# Mutating an antibody Fv against a TfoX N-terminal domain

The target is a bacterial TfoX N-terminal domain-containing protein: MTDPYASVKAHFEDVEGVIVNAGRGAQGLKVGKKMFAMFYKGDLLLTLPEARVEALIAAGRGLPFDPGTGKVMKNRVLIPASKKRTWIKLCEEAAEAAG

The starting heavy chain (HC) and light chain (LC), each numbered sequentially: VH: DVQLQESGPSLVKPSQTLSLTCSVTGDSITRRIWSWIRKFPGNRLEYMGYVGYSGRTFYNPSLKSRISITRDTSKNQYYLDLNSVTTEDTATYYCANSPLDYWGQGTLVTVSA VL: DIVLTQSPATLSVTPGNSVSLSCRASQSVDEYLHWYQQKSHESPRLLIKYASESVSGIPSRFSGSGSGTDFTLSINSVETEDFGMYFCQQGETPLLTFGGGTKLEIK

Folding the sequences together gives this model.
């Protein structure tokens, strides 16, 4: 029963320009005010360009994200905890896209 | 459960456009990414491309000058158009959702004079 | 393009025996390697995803292993319904590619 995000948080604590947001409300990783990775119910929710989100989902590397509206969010991709080995590199990509 | 069914001609003449329809039931076409794959004689599979949520496409570079994948959300269908076909385009064509876990039954298209 | 090389091309086996099928990638695909079965006149059926993850509804006698460039599909105690073609497929890149297949046939 450990923090599933511990290794991601540790990796980014020393990365210039990335803020590890652990306060109240949505938690995740930011560049400036832009949260590019959200710690979502044990999974990782990334913000990426729409074409990249589609490519990841098409290849089976991530899942579409619907926040309960019945509509898939086009610039969000969910990376399940079962694939946490891929989280750090995908977060680096999302951080670069955000900056 | 998502179900997919290909339809279209089984015989196409060289230089013509091969046009296929995939009819989808069990989910809205707007909620998934949809692919075309073909299998040549001799069991070689080739990924052709997909159409995404907003109608954005990705095409296999070897086909990009000849291929078009489109959709009609009101009919819950998506389409393959392959221009300027040759006998080398003879194959069984499959529609599938991405990441390729639901496939149609496939339709054999023969390109012959 | 990432080339997937499957071996052997044909594998003859007596039902009840176990077999292993090989897939080798021309460059690392990490864990993004999937296995499909295709019987005559049927569409491909997903057996194993992400090198080793089980798929709902697939018999437990199917298992997968490997990462990077070398992958194996294992079938413990082959049954008569298992005969057919087996393909590996990589999803590391947007251009998905498939192996040339292994035909599993009765000995």
């Amino acid at each position: 029963m450990t923090d599933p995000y511990a290794s991601v948080k540790a990796h980014f604590e020393d990365v210039e320009g990335v803020i590890v947001n652990a306060g109240r409300g949505a938690q995740g990783l930011k560049v400036g005010k832009k949260m590019f990775a959200m710690f979502y119910k044990g999974d990782l929710l990334l913000t990426l360009p729409e074409a990249r989100v589609e490519a990841l989902i098409a290849a089976g590397r991530g899942l579409p994200f619907d926040p309960g509206t019945g509509k898939v969010m086009k610039n969000r991709v969910l990376i399940p905890a079962s694939k946490k080995r891929t989280w750090i590199k995908l977060c680096e990509e999302a951080a670069e896209a955000a900056g | 459960d998502v179900q997919l069914q290909e339809s279209g001609p089984s015989l196409v003449k060289p230089s013509q456009t091969l046009s296929l329809t995939c009819s989808v039931t069990g989910d809205s076409i707007t909620r998934r990414i949809w692919s075309w794959i073909r299998k040549f004689p001799g069991n070689r599979l080739e990924y052709m491309g997909y159409v995404g949520y907003s109608g954005r496409t990705f095409y296999n570079p070897s086909l990009k000058s000849r291929i078009s994948i489109t959709r009609d959300t009101s009919k819950n269908q998506y389409y393959l158009d392959l221009n300027s076909v040759t006998t080398e385009d003879t194959a069984t064509y499959y529609c599938a959702n991405s990441p390729l876990d639901y496939w149609g039954q496939g339709t054999l298209v023969t390109v012959s004079a | 393009d990432i080339v997937l090389t499957q071996s052997p091309a044909t594998l003859s086996v007596t039902p009840g025996n176990s077999v292993s099928l090989s897939c080798r990638a021309s460059q690392s695909v990490d864990e993004y390697l999937h296995w499909y079965q295709q019987k005559s006149h049927e569409s491909p059926r997903l057996l194993i995803k992400y090198a080793s993850e089980s798929v709902s509804g697939i018999p437990s006698r199917f298992s997968g292993s490997g990462s990077g460039t070398d992958f194996t599909l294992s079938i413990n105690s082959v049954e008569t319904e298992d005969f057919g073609m087996y393909f590996c497929q990589q999803g590391e890149t947007p251009l998905l590619t498939f192996g040339g297949g292994t035909k599993l046939e009765i000995k």

All structures and binding outcomes here are computed predictions, not measurements.

## The CDR3 loops and the target helix

HC Pro99 rests against target Gly60. What's the verdict on HC P99V?

Result: Unfavorable, with far weaker predicted binding, so the starting design remains the reference, our running best. The variant cannot be placed reliably. Proline's ring may hold CDR-H3 in a shape that fits the target.

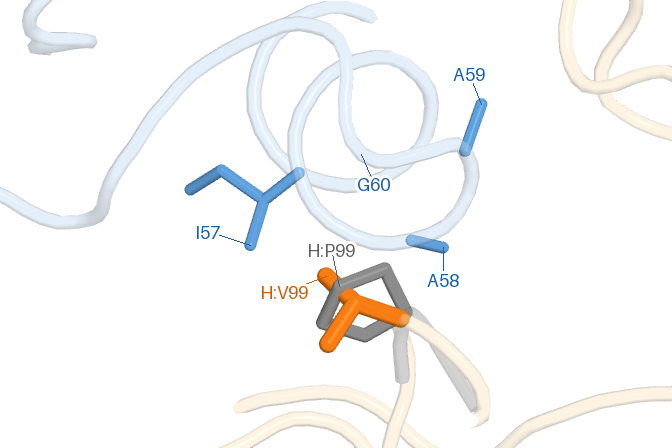
HC P99V near target Ile57 to Gly60, with the old side chain gray, the new one orange and target residues blue. Here and below, any dashes link polar atoms that lie close in one sampled model; only those that persist from model to model count as bonds in the text.

LC Pro94, in CDR-L3, only grazes target Ala55. Does LC P94E weaken or strengthen predicted binding?

Result: It greatly strengthens predicted binding and becomes the reference. LC Glu94 packs against target Ala55, while HC Tyr50 loses contact with target Glu54 and its hydrogen bond to the Ala55 backbone. No salt bridge appears, so reach or loop flexibility may matter more than charge.

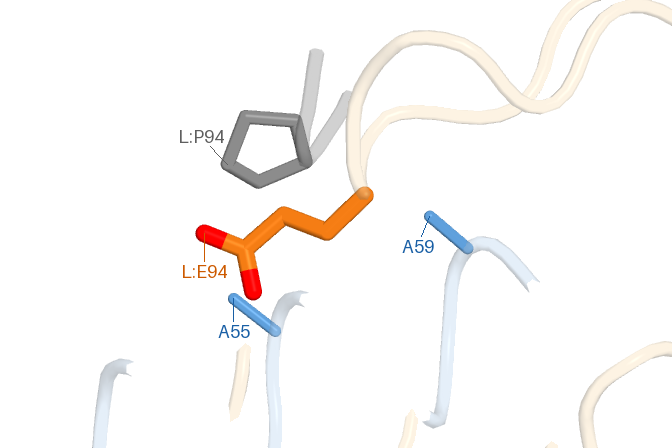
LC P94E beside target Ala55 and Ala59.

HC Tyr50 (CDR-H2) and HC Ser98 (CDR-H3) both touch Ala58 on the target helix. Quickly: should HC Y50V+S98T bind better?

Result: No, predicted binding is far worse, and no dependable complex emerges. Valine may leave a gap, or threonine may crowd the helix; this trial cannot separate them.

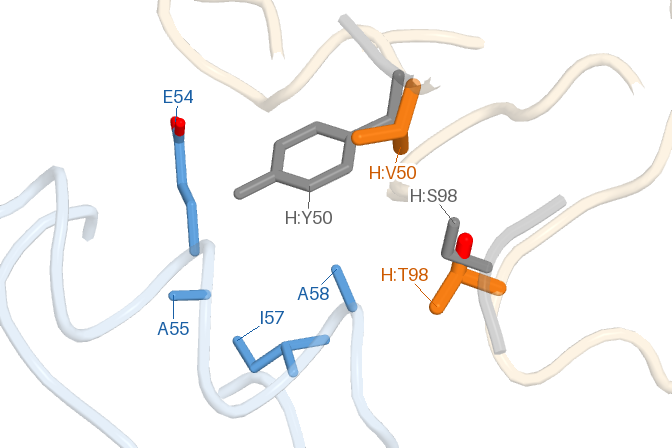
HC Y50V+S98T with target Glu54, Ala55, Ile57 and Ala58.

## Around target Glu54 and Arg61

HC Tyr53, in CDR-H2, lies against target Glu54, Ile57 and Val72, and its backbone hydrogen-bonds to that glutamate. HC Pro99 meets target Gly60. Your call on HC Y53R+P99V: keep, cut or indifferent?

Result: Cut; predicted binding worsens sharply. No trustworthy pose is found, and since P99V was damaging alone, we learn little about the arginine.

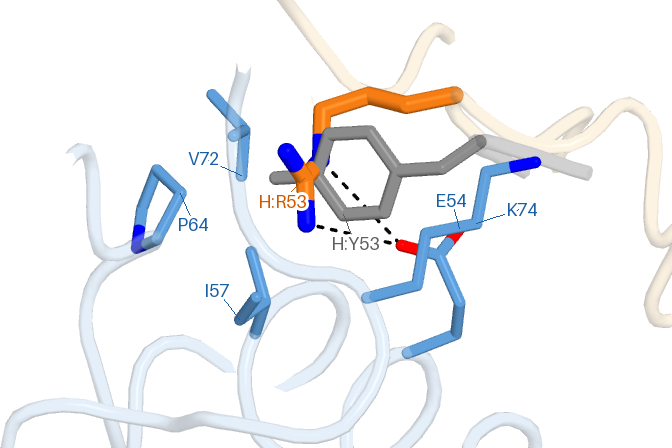
HC Y53R among target Glu54, Ile57, Val72 and Lys74.

LC Tyr32, in CDR-L1, leans on target Arg61. Which way does LC Y32R shift predicted affinity?

Result: Neither way; predicted affinity is about unchanged, and the reference stays. The new arginine still touches target Arg61 despite their like charges, while salt bridges from LC Glu31 to target Lys83 and LC Glu92 to target Arg61 disappear. The contacts do not explain this tolerance.

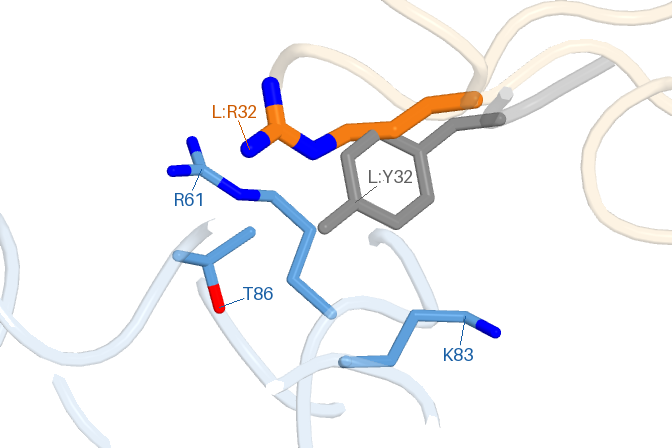
LC Y32R with target Arg61, Lys83 and Thr86.

HC Tyr53 still covers target Glu54, Ile57 and Val72, and LC Glu94 touches target Ala55. What's the verdict on HC Y53D + LC E94Y?

Result: Unfavorable, with far weaker predicted binding and no reliable placement. Aspartate might repel target Glu54, but replacing the helpful LC glutamate could also be responsible.

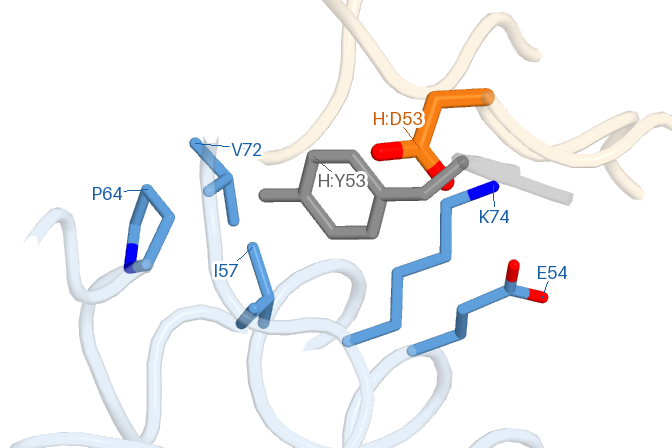
HC Y53D facing target Glu54, Ile57, Val72 and Lys74.

HC Ile33, in CDR-H1, contacts target Glu54, Ile57 and Ala58, sharing the first two with HC Tyr53. Does HC I33V+Y53L weaken or strengthen predicted binding?

Result: It strengthens predicted binding, and both mutations enter the reference. HC Val33 retains target Ile57 and Ala58. HC Leu53 keeps the backbone hydrogen bond and touches target Glu54, Val72 and Lys74. Nearby, HC Arg31 gains contact with target Val72, and HC Tyr50 and the HC Ser54 backbone with target Glu54. The smaller pair may let these loops settle closer.

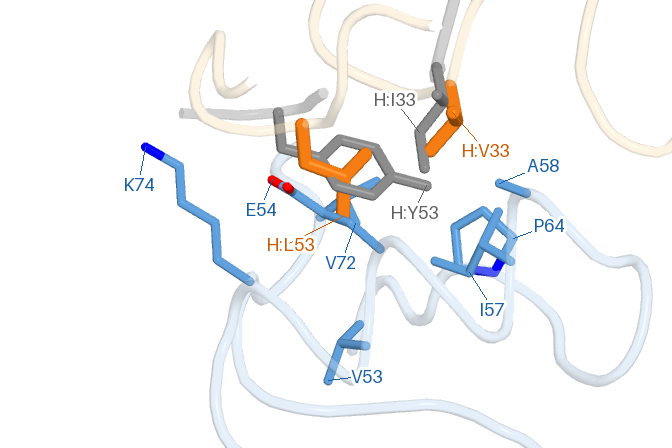
HC I33V+Y53L against target Glu54, Ile57, Ala58, Val72 and Lys74.

## The end of the helix and target Gly60

HC Val33 now sits on target Ile57 and Ala58, and HC Pro99 on target Gly60. Quickly: should HC V33L+P99D bind better?

Result: No, predicted binding is much worse, and the pose is uncertain. Leucine may crowd the helix, or losing proline may reshape CDR-H3.

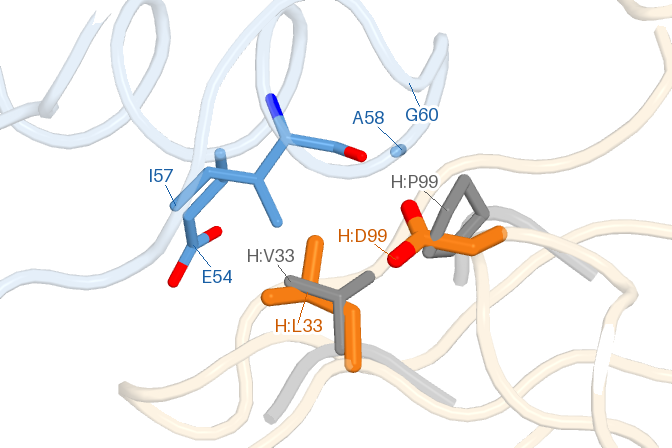
HC V33L+P99D near target Glu54, Ile57, Ala58 and Gly60.

HC Ser98 touches target Ala58. LC Tyr50, in CDR-L2, contacts target Gly60 and Lys83 and hydrogen-bonds to the glycine's backbone. Your call on HC S98I + LC Y50F: keep, cut or indifferent?

Result: Cut; predicted binding worsens. Isoleucine still reaches target Ala58, but phenylalanine, lacking the hydroxyl, retains only target Lys83. The lost hydrogen bond is a plausible cause, as is the added bulk in CDR-H3.

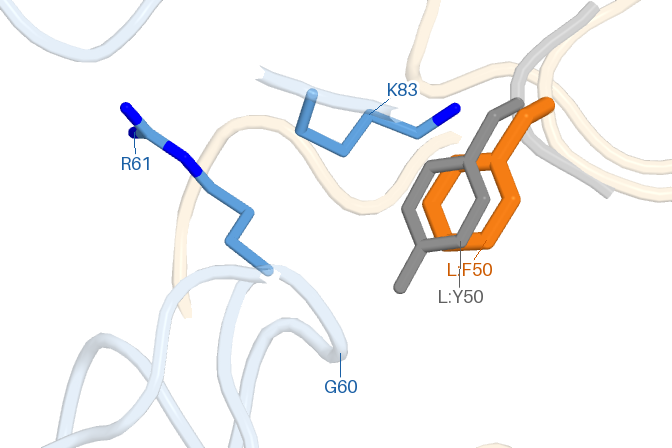
LC Y50F beside target Gly60, Arg61 and Lys83.

HC Tyr50 lies across target Glu54 and Ala58, while LC Tyr50 bonds to target Gly60. Which way does HC Y50K + LC Y50F shift predicted affinity?

Result: Downward; predicted affinity drops steeply. Lysine merely brushes target Ala55 and Ala58. Phenylalanine touches target Gly60, Arg61 and Lys83 without the hydrogen bond. Poorer helix packing and the missing bond may both contribute.

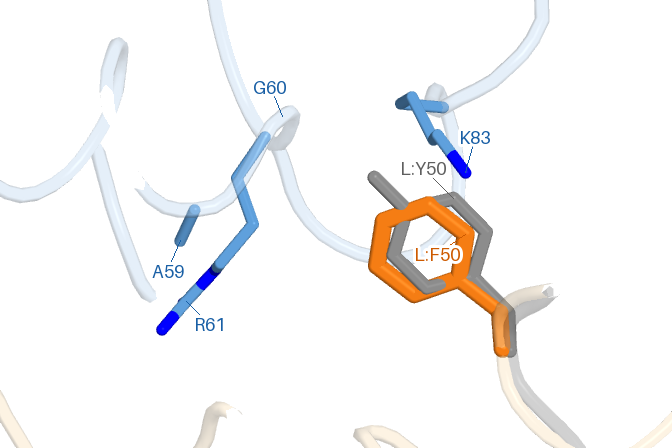
LC Y50F with target Ala59, Gly60, Arg61 and Lys83, the old binder superimposed on the new pose.

## CDR-H1, CDR-H2 and their light-chain partners

HC Arg31 forms a salt bridge with target Asp66, hydrogen-bonds to the target Gly70 backbone and touches target Val72. What's the verdict on HC R31T?

Result: Unfavorable, with weaker predicted binding. Threonine keeps only the valine contact. Arginine's length and positive charge probably secure this target loop in a way a short, neutral side chain cannot.

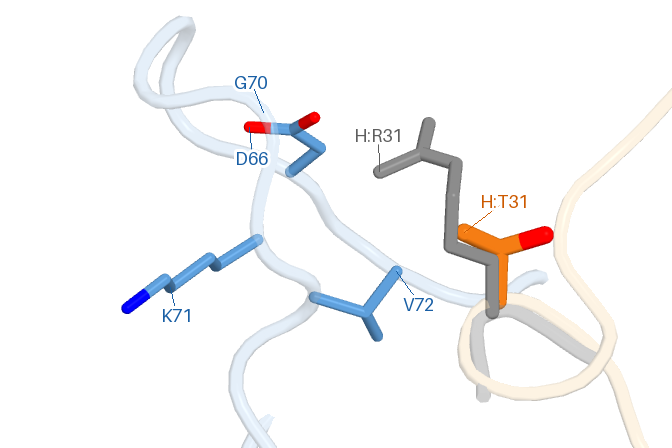
HC R31T with target Asp66, Gly70, Lys71 and Val72.

HC Val33 contacts target Ile57 and Ala58; HC Tyr50 contacts target Glu54 and Ala58. Does HC V33I+Y50F weaken or strengthen predicted binding?

Result: It weakens predicted binding. Phenylalanine preserves tyrosine's contacts, but isoleucine trades target Ala58 for Glu54, and LC Leu96 leaves target Ala59. Even conservative changes seem to disturb the fit, though neither is tested alone.

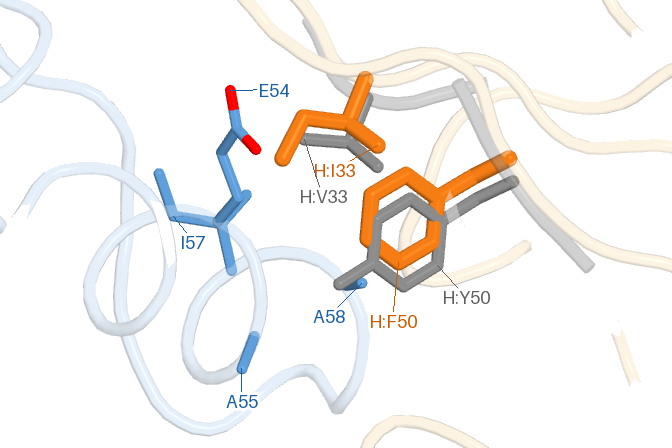
HC V33I+Y50F over target Glu54, Ala55, Ile57 and Ala58.

HC Leu53 rests on target Glu54, Val72 and Lys74. Quickly: should HC L53R bind better?

Result: No, predicted binding is far worse. Arginine gains a salt bridge to target Glu54 but leaves Val72 and Lys74. Meanwhile HC Ser54 loses its hydrogen bonds to that glutamate, and HC Arg56 its salt bridge to it. The new charge pair apparently displaces a more useful network.

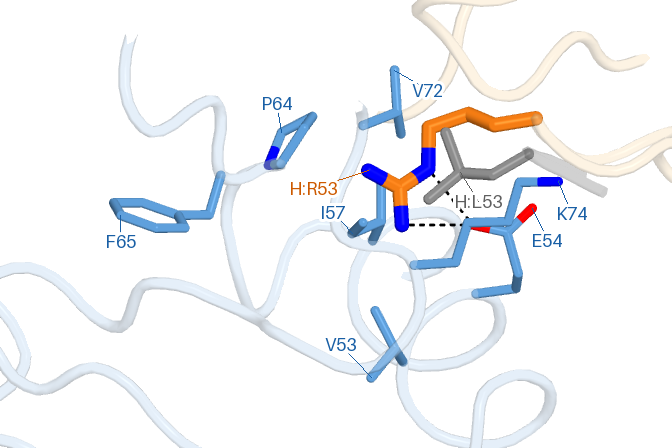
HC L53R among target Glu54, Ile57, Pro64, Val72 and Lys74.

HC Arg32 makes no lasting target contact, and LC Glu92 hydrogen-bonds through its backbone to target Arg61. Your call on HC R32N + LC E92L: keep, cut or indifferent?

Result: Keep; predicted binding improves, and both join the reference. Asparagine skims target Ile57 and Pro64, and leucine preserves the backbone bond. HC Arg31 adds packing against target Asp66, and HC Val33 against target Glu54. HC Ser98 moves from target Ala58 to Ile57, and HC Pro99 eases off target Gly60. The benefit may come from repositioned neighbors, and neither mutation can claim it alone.

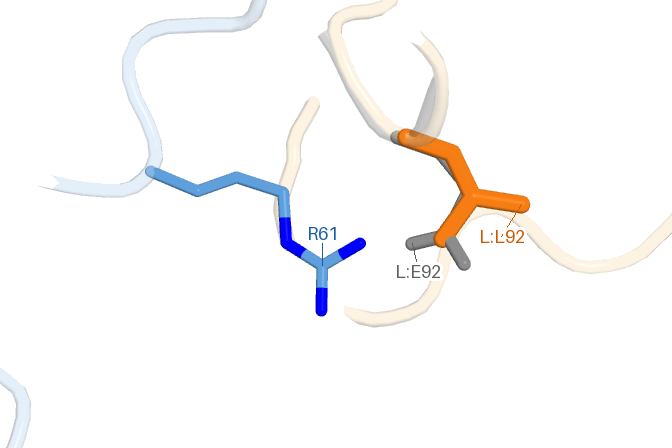
LC E92L beside target Arg61.

HC Ser54 hydrogen-bonds to target Glu54 through both backbone and side chain, and touches target Lys74. LC Glu94 meets target Ala55. Which way does HC S54E + LC E94V shift predicted affinity?

Result: Downward; affinity is predicted to drop. Valine still meets target Ala55, and the new glutamate still touches target Lys74, but serine's hydrogen bonds vanish. An acid probably suits this acidic neighborhood poorly, although valine may share the blame.

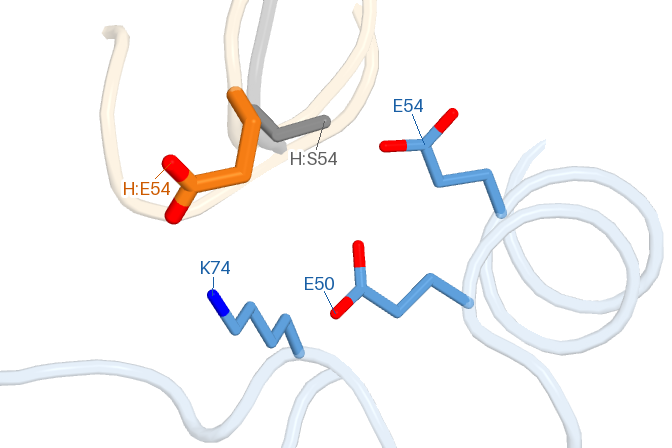
HC S54E near target Glu50, Glu54 and Lys74.

## The helix face around target Ala58

HC Tyr50 covers target Glu54 and Ala58, while HC Pro99 now only grazes target Gly60. What's the verdict on HC Y50K+P99H?

Result: Unfavorable, with far weaker predicted binding and no credible pose. Lost aromatic packing, an altered CDR-H3 shape or both could account for it.

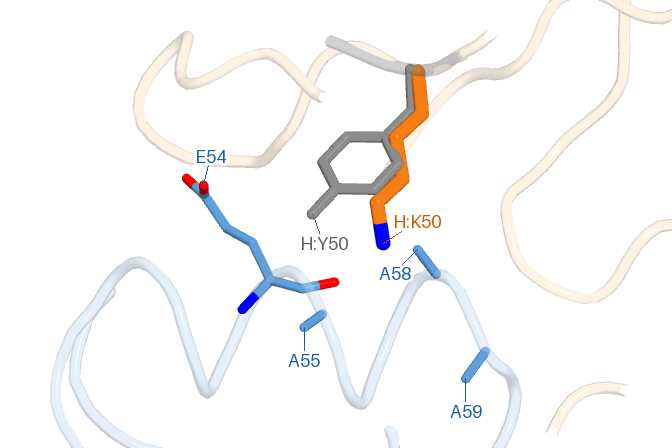
HC Y50K with target Glu54, Ala55, Ala58 and Ala59, the variant superimposed on the reference pose.

HC Tyr50 holds the same helix contacts, and LC Glu53, in CDR-L2, forms a salt bridge with target Lys83. Does HC Y50L + LC E53A weaken or strengthen predicted binding?

Result: It greatly weakens predicted binding. Leucine scarcely reaches target Ala58, and alanine has no stable contact. New contacts from HC Ser54 and Arg56 to target Glu50 apparently cannot offset the lost ring and charge pair.

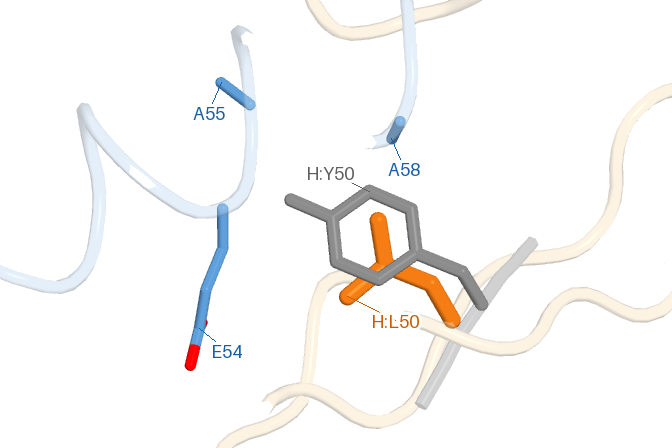
HC Y50L facing target Glu54, Ala55 and Ala58.

HC Tyr50 spans target Glu54 and Ala58, and the LC Leu92 backbone bonds to target Arg61. Quickly: should HC Y50R + LC L92Y bind better?

Result: No, predicted binding is worse. LC Tyr92 keeps the backbone bond, while HC Arg50 lies on target Ala55 and Ala58. HC Leu53 loses its packing against target Glu54, and HC Ser54 its backbone bond to it, suggesting that CDR-H2 sits less well.

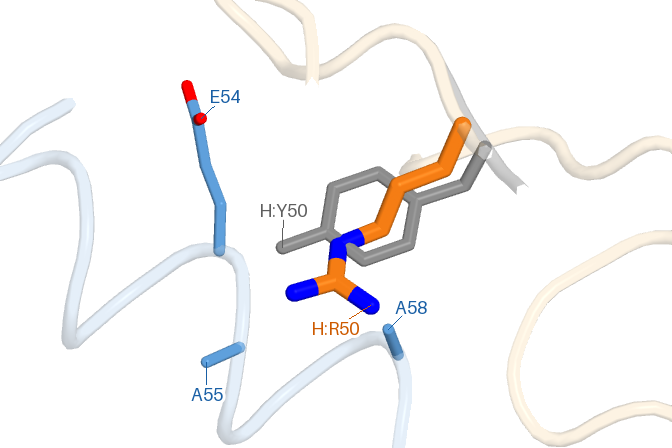
HC Y50R against target Glu54, Ala55 and Ala58.

## The whole interface

The best design carries HC R32N+I33V+Y53L and LC E92L+P94E. Its interface is modelled confidently, and it is predicted to bind far better than the start.

Its sequence: VH: DVQLQESGPSLVKPSQTLSLTCSVTGDSITRNVWSWIRKFPGNRLEYMGYVGLSGRTFYNPSLKSRISITRDTSKNQYYLDLNSVTTEDTATYYCANSPLDYWGQGTLVTVSA VL: DIVLTQSPATLSVTPGNSVSLSCRASQSVDEYLHWYQQKSHESPRLLIKYASESVSGIPSRFSGSGSGTDFTLSINSVETEDFGMYFCQQGLTELLTFGGGTKLEIK

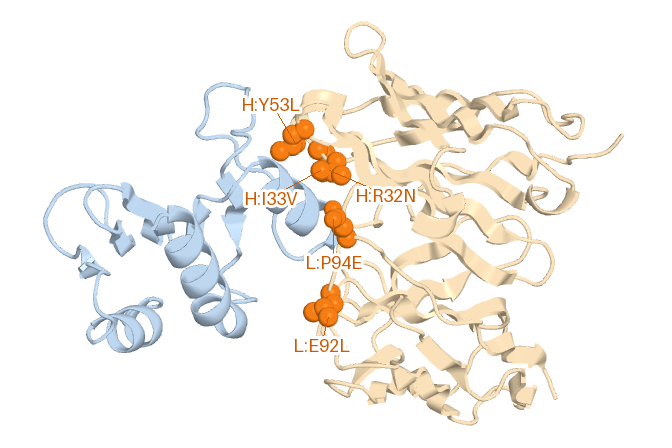
The final complex, with the target pale blue, the binder pale orange and mutated side chains as orange spheres.

What does this target want? Along its helix, the predictions favor compact hydrophobic side chains, HC Val33 and Leu53, alongside HC Tyr50, with LC Glu94 reaching target Ala55. They favor a small hydrogen-bond donor at HC 54 for target Glu54, and a long positive side chain at HC 31 for target Asp66. HC Asn32 and LC Leu92 are favored as a pair.

The modelled interface also matches HC Arg56 to target Glu50 and Glu54, LC Glu31 and Glu53 to target Arg85 and Lys83 respectively, and the LC Tyr50 hydroxyl to the target Gly60 backbone.

The predictions argue against replacing HC Pro99, shortening HC Arg31 or putting arginine at HC 53, where a new salt bridge costs existing bonds. They also discourage replacing either chain's Tyr50 or adding acids beside target Glu54, though that evidence comes only from paired mutations.